Scientist: The target is subunit IIA of an Enterococcus PTS lactose/cellobiose transporter: MNQEQLEAVMGLIIHSGNAKSDAMEAISAAKNSDFKQAKERMKSAEAAIVEAHHAQTTMLTNEAQGIAAEITLLTIHSQDHLMTAIAFCDLAKEIIAIHQRIE

The starting design is a 69-residue minibinder: SNLSLEEQAKIAKETFFNIFKEIAKLQKKAEESDDDEEKAELVAIIIILLMQADQVAATINFLQRQIRQ

Predicted structure:
């Protein structure tokens, strides 16, 4: 694994973690009826997902151009972080929407 | 003397990077090995290191949030 691939794996993990953290804060804000902060935190979570996607897009673009990236446990593990973060953010939006309807 | 939040985050990021460098080194060693038992032992170590990297990543996420506050 070269330096660029290593940085992509690390970026996927870190930015996905930031997205989950921001989404948790958005849920917490919604539970306290602070829907302005909930919305701001969700925007931050979505921005972190975009940053994680940059690393994924780089790997997919290289593969499409015939520059074979080594598929390893590391690359699979980093994608798991991204996929779970995306699912978490989608659920966080639903939880916030529920709180808006009952408050 | 206590380290600042920024210094703690820097150390955590360096630790995270160094864990992945070690994993990459062990992956290369496992690929070059002709001994199935050695390969299995190296994979076991890599899995432990990956779990440690996840813990360090969580620490980085926490520190970055504390710095933002």
């Amino acid at each position: 694994m070269n330096q660029e691939q290593l940085e992509a794996v690390m970026g996927l993990i870190i930015h996905s973690g930031n997205a989950k953290s921001d989404a948790m804060e958005a849920i917490s804000a919604a539970k306290n009826s602070d829907f302005k902060q909930a919305k701001e935190r969700m925007k931050s979570a979505e921005a972190a997902i975009v940053e994680a996607h940059h690393a994924q897009t780089t790997m997919l673009t290289n593969e499409a151009q015939g520059i074979a990236a080594e598929i390893t446990l590391l690359t699979i593990h980093s994608q798991d972080h991204l996929m779970t973060a995306i699912a978490f953010c989608d659920l966080a939006k639903e939880i916030i929407a529920i709180h808006q309807r009952i408050e | 003397s206590n380290l600042s939040l920024e210094e703690q985050a820097k150390i955590a990021k360096e630790t995270f990077f160094n864990i992945f460098k070690e994993i990459a080194k062990l992956q290369k060693k496992a690929e070059e090995s002709d001994d199935d038992e050695e390969k299995a032992e190296l994979v076991a170590i890599i899995i432990i290191l990956l779990m440690q990297a996840d813990q360090v990543a969580a620490t980085i996420n926490f520190l970055q949030r504390q710095i933002r506050q």

Where do they meet?

Colleague: The binder's two helices lie on a mostly helical site. There the target offers hydrophobic Leu6, Val9, Met10, Ile13, Ile14, Leu73 and Leu74, polar Asn18, Ser21, His77 and His81, and acidic Asp22, Glu25 and Glu70. Nothing here is measured; all structures and binding effects are computed.

Scientist: Take Gln52Glu, where the binder's helix 2 makes no steady target contact. Is this mutant predicted to strengthen or weaken binding?

Colleague: Neither; predicted binding stays about the same. Glu52 finds no partner either, though the binder's Arg65 trades a salt bridge with target Asp22 for a hydrogen bond to Ser21. The starting design remains the current lead.

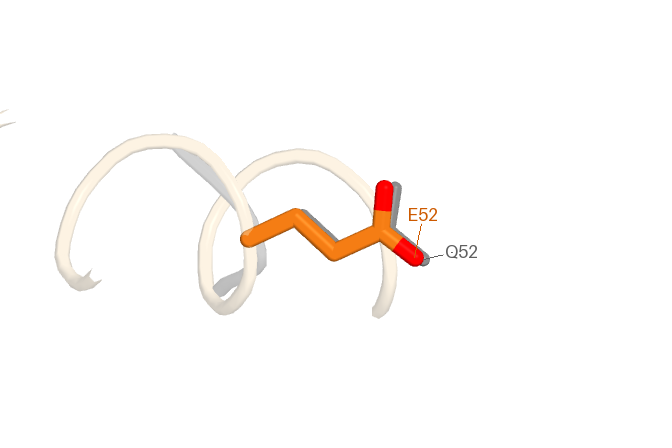
Gln52Glu has no target residue close enough to draw; close-ups show old side chains in gray, new ones in orange and target residues in blue. Dashes in these pictures mark polar contacts in a single prediction; the text follows the consensus of the predictions, so the two can differ.

Scientist: Lys28, on helix 1, also lacks a steady contact. Does Lys28Glu make a weaker binder?

Colleague: No, predicted binding is essentially unchanged. The reversed charge engages nothing on the target, and the edit is left behind.

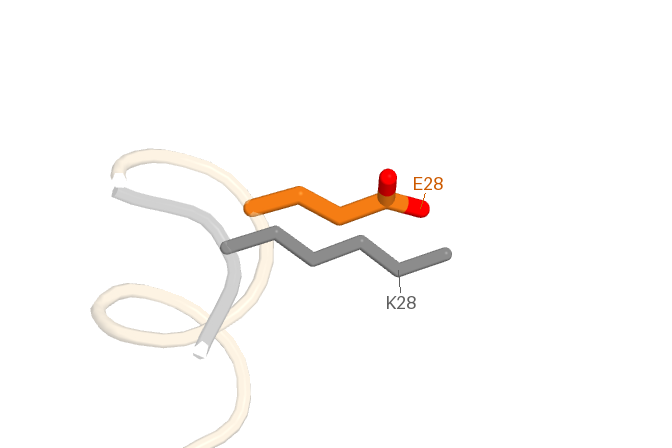
Lys28Glu, with no target residue near enough to show.

Scientist: Leu50, on helix 2, rests against target Leu74 and His77. Is Leu50Ala a gain-of-affinity edit?

Colleague: No, it reduces predicted affinity, and the binder's placement becomes uncertain. Alanine is probably too short to cover that surface. Leu50 stays.

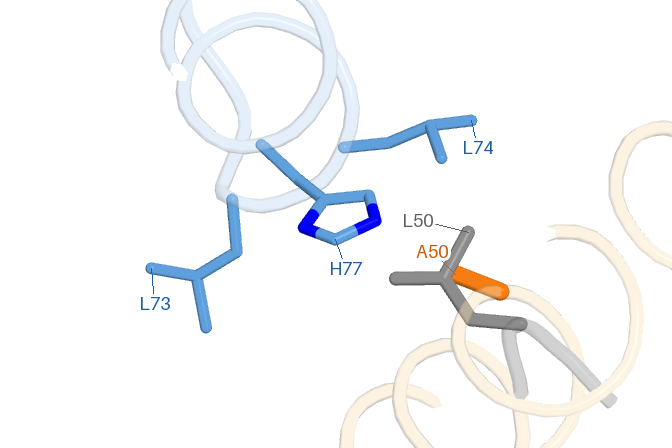
Leu50Ala beside target Leu73, Leu74 and His77.

Scientist: Lys21, on helix 1, just grazes target Leu6. Does Lys21Arg strengthen or weaken binding?

Colleague: Neither, by prediction. The pose is too uncertain to say what the arginine touches, and the current lead keeps lysine.

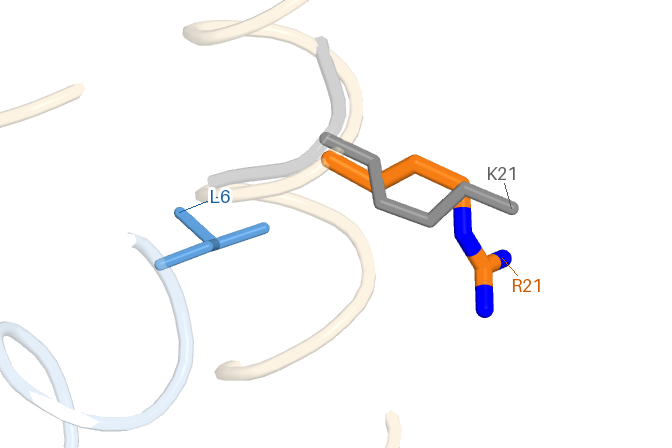
Lys21Arg near target Leu6.

Scientist: Asp54, on helix 2, hydrogen-bonds to target His77 and His81. Does Asp54His weaken binding?

Colleague: Yes, it is predicted to be weaker, with no reliable pose. A compact carboxylate can accept hydrogen bonds from both histidines, which a bulkier neutral ring probably cannot match. Asp54 stays.

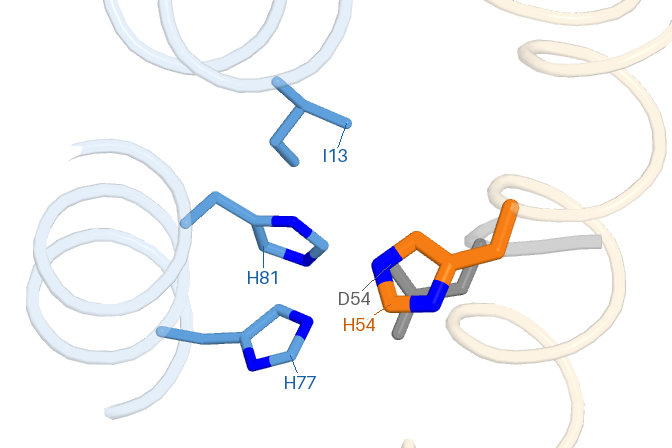
Asp54His with target Ile13, His77 and His81.

Scientist: Phe16, on helix 1, covers target Met10, Ile13 and Ile14, while Ala57, on helix 2, brushes both isoleucines. Does Phe16Gln/Ala57Val gain affinity?

Colleague: No, predicted affinity is about level. Gln16 retains only Met10, Val57 meets Ile13, and the binder's Lys13 and Phe17 pick up contacts. Gains may offset losses, but the edits can't be separated. Neither is kept.

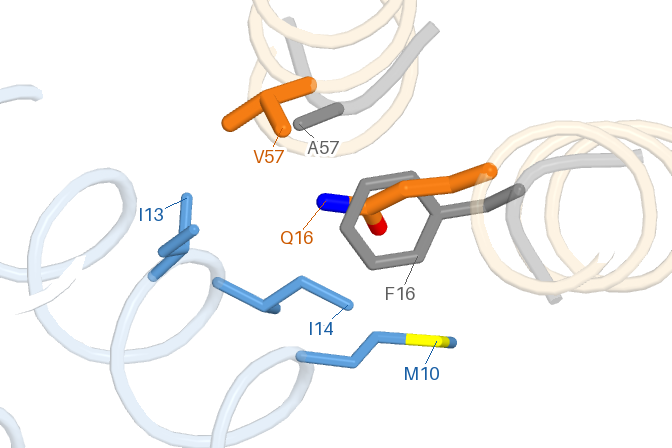
Phe16Gln/Ala57Val against target Met10, Ile13 and Ile14.

Scientist: Ile47, on helix 2, lightly touches target Leu73. Which way does Ile47Leu move binding?

Colleague: Predicted binding hardly moves. Leucine makes the same glancing contact, while farther along the binder Arg68 gains a salt bridge to target Glu25 and Arg65 loses its bridge to Asp22. The current lead stands.

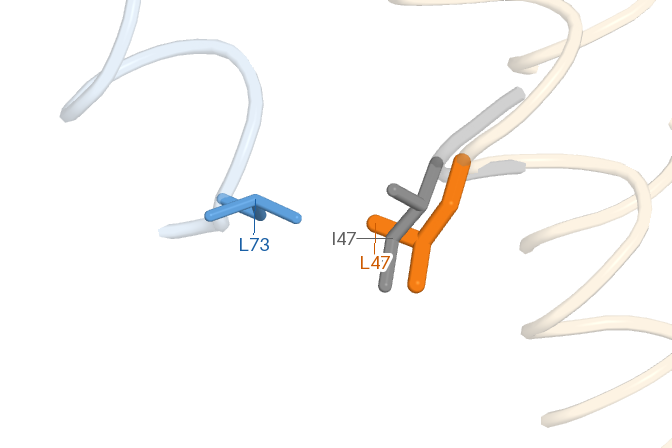
Ile47Leu next to target Leu73.

Scientist: Asn61, on helix 2, lies over target Gly17 and hydrogen-bonds to Asn18 and the Ile14 backbone. Does Asn61Asp make a weaker binder?

Colleague: Yes, weaker in the prediction, and the pose is unsettled. Aspartate has the same shape but cannot donate a hydrogen bond to a backbone carbonyl, which may be the trouble. Asn61 stays.

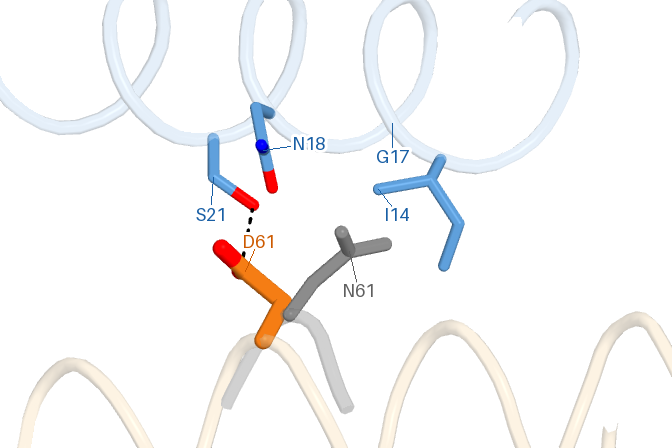
Asn61Asp with target Ile14, Gly17, Asn18 and Ser21.

Scientist: On helix 1, Phe16 covers target Met10, Ile13 and Ile14, Phe17 contacts Gln3 and Met10, and Glu31 sits near the like charge of Glu70. Does Phe16Met/Phe17Met/Glu31Lys gain affinity?

Colleague: Yes, predicted affinity improves greatly. Met16 keeps the same partners, Met17 lies against target Leu6, Glu7 and Met10, and Lys31 just reaches Glu70. Flexible methionines may fit better than rigid rings, and lysine removes a likely repulsion, but no one edit can take the credit. This becomes the current lead.

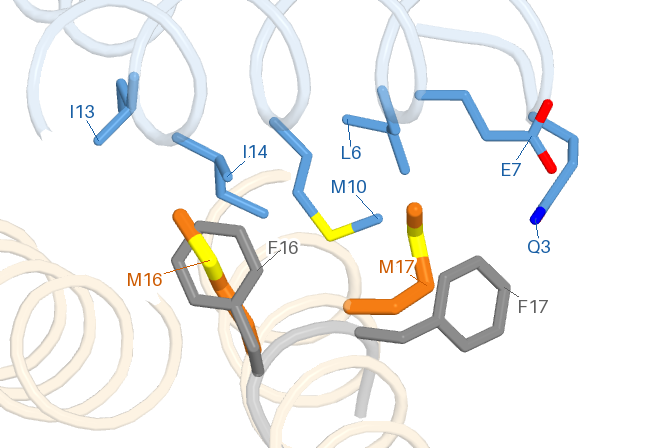
Phe16Met/Phe17Met with target Gln3, Leu6, Glu7, Met10, Ile13 and Ile14.

Scientist: Met17 now touches target Leu6, Glu7 and Met10, and neighboring Phe20 touches Leu6, Val9, Met10 and Leu74. Does Met17His/Phe20Tyr strengthen or weaken binding?

Colleague: It is predicted to weaken it sharply, leaving no dependable pose. Both edits bring polar groups to a largely greasy patch, and either could be responsible. Both are dropped.

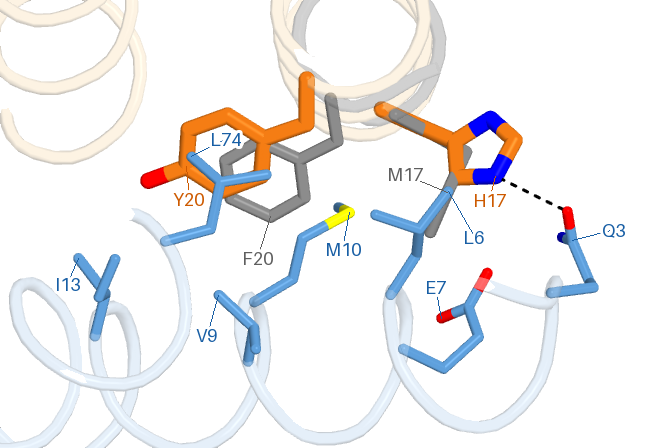
Met17His/Phe20Tyr with target residues including Leu6, Val9, Met10 and Leu74.

Scientist: In the current lead, Leu50 contacts target Leu73 and His77. Does Leu50Ala weaken this version?

Colleague: Yes, predicted binding is weaker. Ala50 holds no steady contact, and the binder's Arg65 loses a hydrogen bond to target Ser21. Leucine's reach seems to matter in both backgrounds, so it stays.

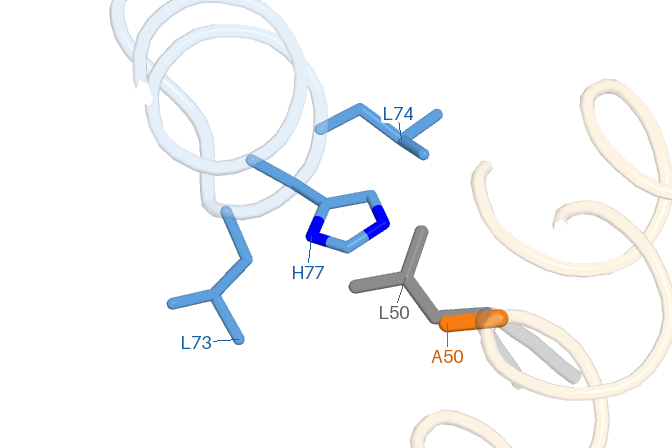
Leu50Ala in the current lead, beside target Leu73, Leu74 and His77.

Scientist: Phe20 still spans target Leu6, Val9, Met10 and Leu74. Is Phe20Leu a gain-of-affinity edit?

Colleague: Yes, predicted affinity improves. Leu20 touches only Val9 and Met10, while the binder's Lys21 settles against Leu6. A smaller side chain that is still hydrophobic may let the helix seat more comfortably. This is now the current lead.

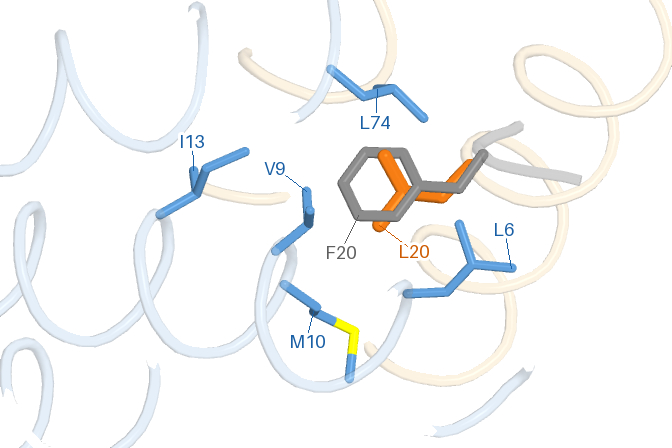
Phe20Leu among target Leu6, Val9, Met10, Ile13 and Leu74.

Scientist: Asp54 bonds to the two target histidines, Asn61 to Ile14 and Asn18, and Arg65 forms a salt bridge with Glu25. What does Asp54Tyr/Asn61Gln/Arg65Ser do to binding?

Colleague: It is predicted to weaken it greatly, and the binder can't be placed with confidence. Three polar anchors on helix 2 change together, so their shares of the loss are unclear. None is carried forward.

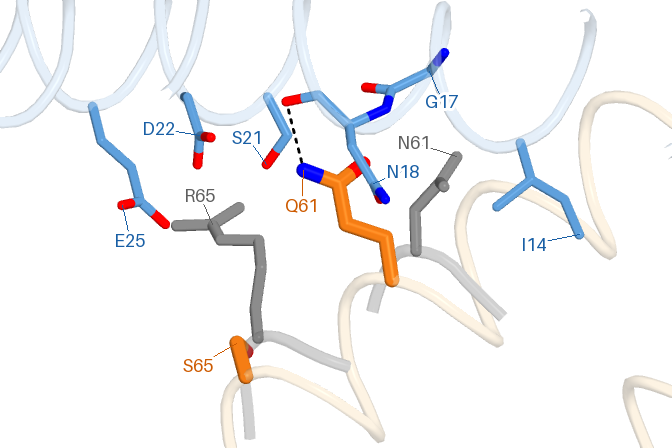
Asn61Gln/Arg65Ser facing target Ile14, Gly17, Asn18, Ser21, Asp22 and Glu25.

Scientist: Does Asn61Gln alone, changing that same partner of target Ile14, Gly17 and Asn18, make a weaker binder?

Colleague: Yes, it is expected to be weaker, though less so than the triple mutant. Gln61 still lies over Gly17 but loses both hydrogen bonds. Together with the aspartate result, this suggests the position needs both an amide and asparagine's length. Asn61 stays.

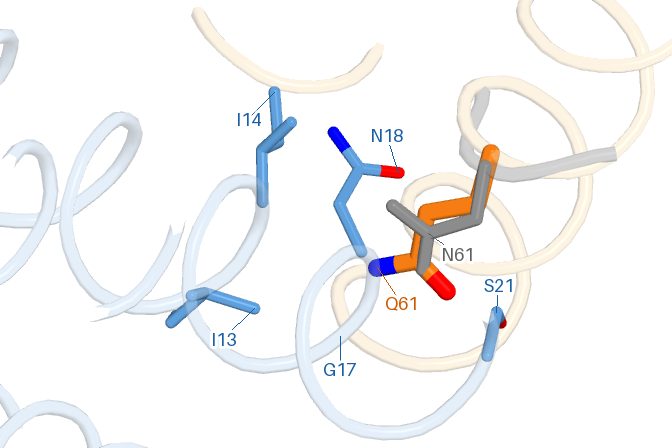
Asn61Gln with target Ile13, Ile14, Gly17, Asn18 and Ser21.

Scientist: Val43, on helix 2, has no steady target contact. Does Val43Thr gain affinity?

Colleague: Yes, computed affinity improves, making this the current lead. Thr43 only skims target Leu73, so the contacts don't explain the gain.

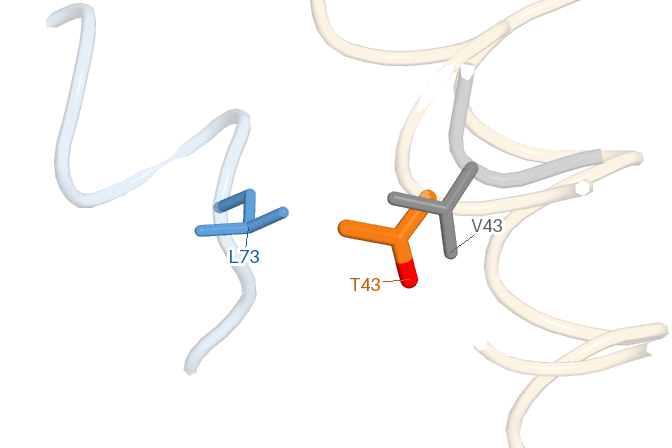
Val43Thr near target Leu73.

Scientist: Gln27, on helix 1, now leans on and hydrogen-bonds to Thr72 in a target loop, while Asp36, on helix 2, has no steady partner. Does Gln27Thr/Asp36Ser strengthen or weaken binding?

Colleague: It is predicted to strengthen it. Thr27 rests on Thr72 without the hydrogen bond, and Ser36 stays clear of the target. The contacts offer no obvious reason and don't single out either edit. Both join the current lead.

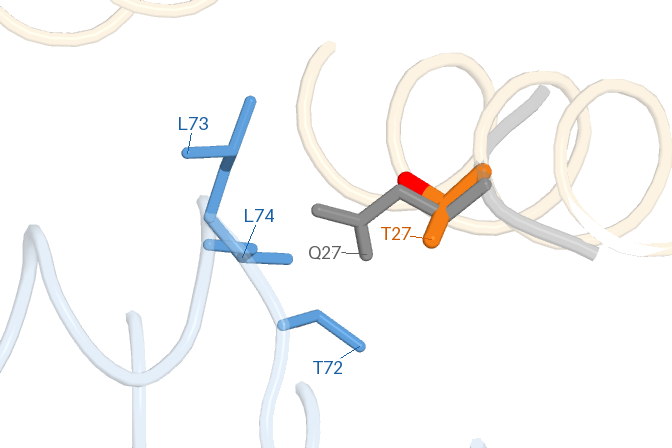
Gln27Thr with target Thr72, Leu73 and Leu74.

Scientist: Ala57 just brushes target Ile13. Does Ala57Leu make a weaker binder?

Colleague: Yes, predicted binding is much weaker. Leu57 reaches target Ile13, Ile14 and Gly17, but the binder's Met16 loses both isoleucines and Arg65 comes off Ser21. Leucine probably crowds a tight space, whereas the smaller valine is tolerated alongside Gln16. Ala57 stays.

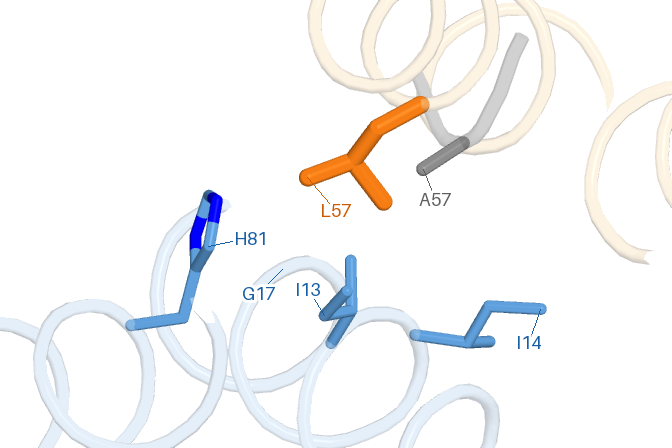
Ala57Leu with target Ile13, Ile14, Gly17 and His81.

Scientist: So which design is best overall?

Colleague: The one carrying Phe16Met/Phe17Met/Phe20Leu/Gln27Thr/Glu31Lys/Asp36Ser/Val43Thr. It has a confidently modelled interface and is predicted to bind far better than the start: SNLSLEEQAKIAKETMMNILKEIAKLTKKAKESDDSEEKAELTAIIIILLMQADQVAATINFLQRQIRQ

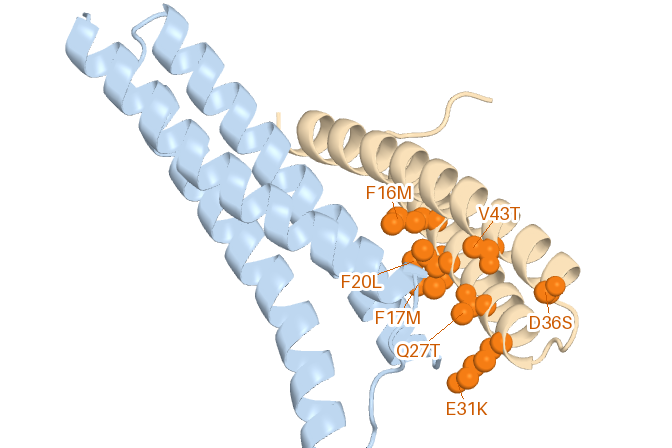
The final complex, with the target pale blue, the binder pale orange and side chains that differ from the start as orange spheres.

Scientist: What does this target want from a binder?

Colleague: On helix 1, the predictions favor nonaromatic hydrophobic side chains, Met16, Met17 and Leu20, over the target patch from Leu6 to Ile14. They also favor a combination including Thr27 against target Thr72 and Lys31, which ends up in a salt bridge with Glu70.

On helix 2, they favor Leu50 against target Leu73, Leu74 and His77, Asp54 between His77 and His81, and Asn61 bonded to Asn18 and the Ile14 backbone. The binder's Arg65 and Arg68 pair with target Glu25 and Asp22, though neither is examined alone, and Thr43 is favored for unclear reasons.

They argue against shrinking Leu50, replacing Asp54 with a ring, changing Asn61's charge or length, putting polar rings at 17 and 20 together, or filling position 57 with something as large as leucine.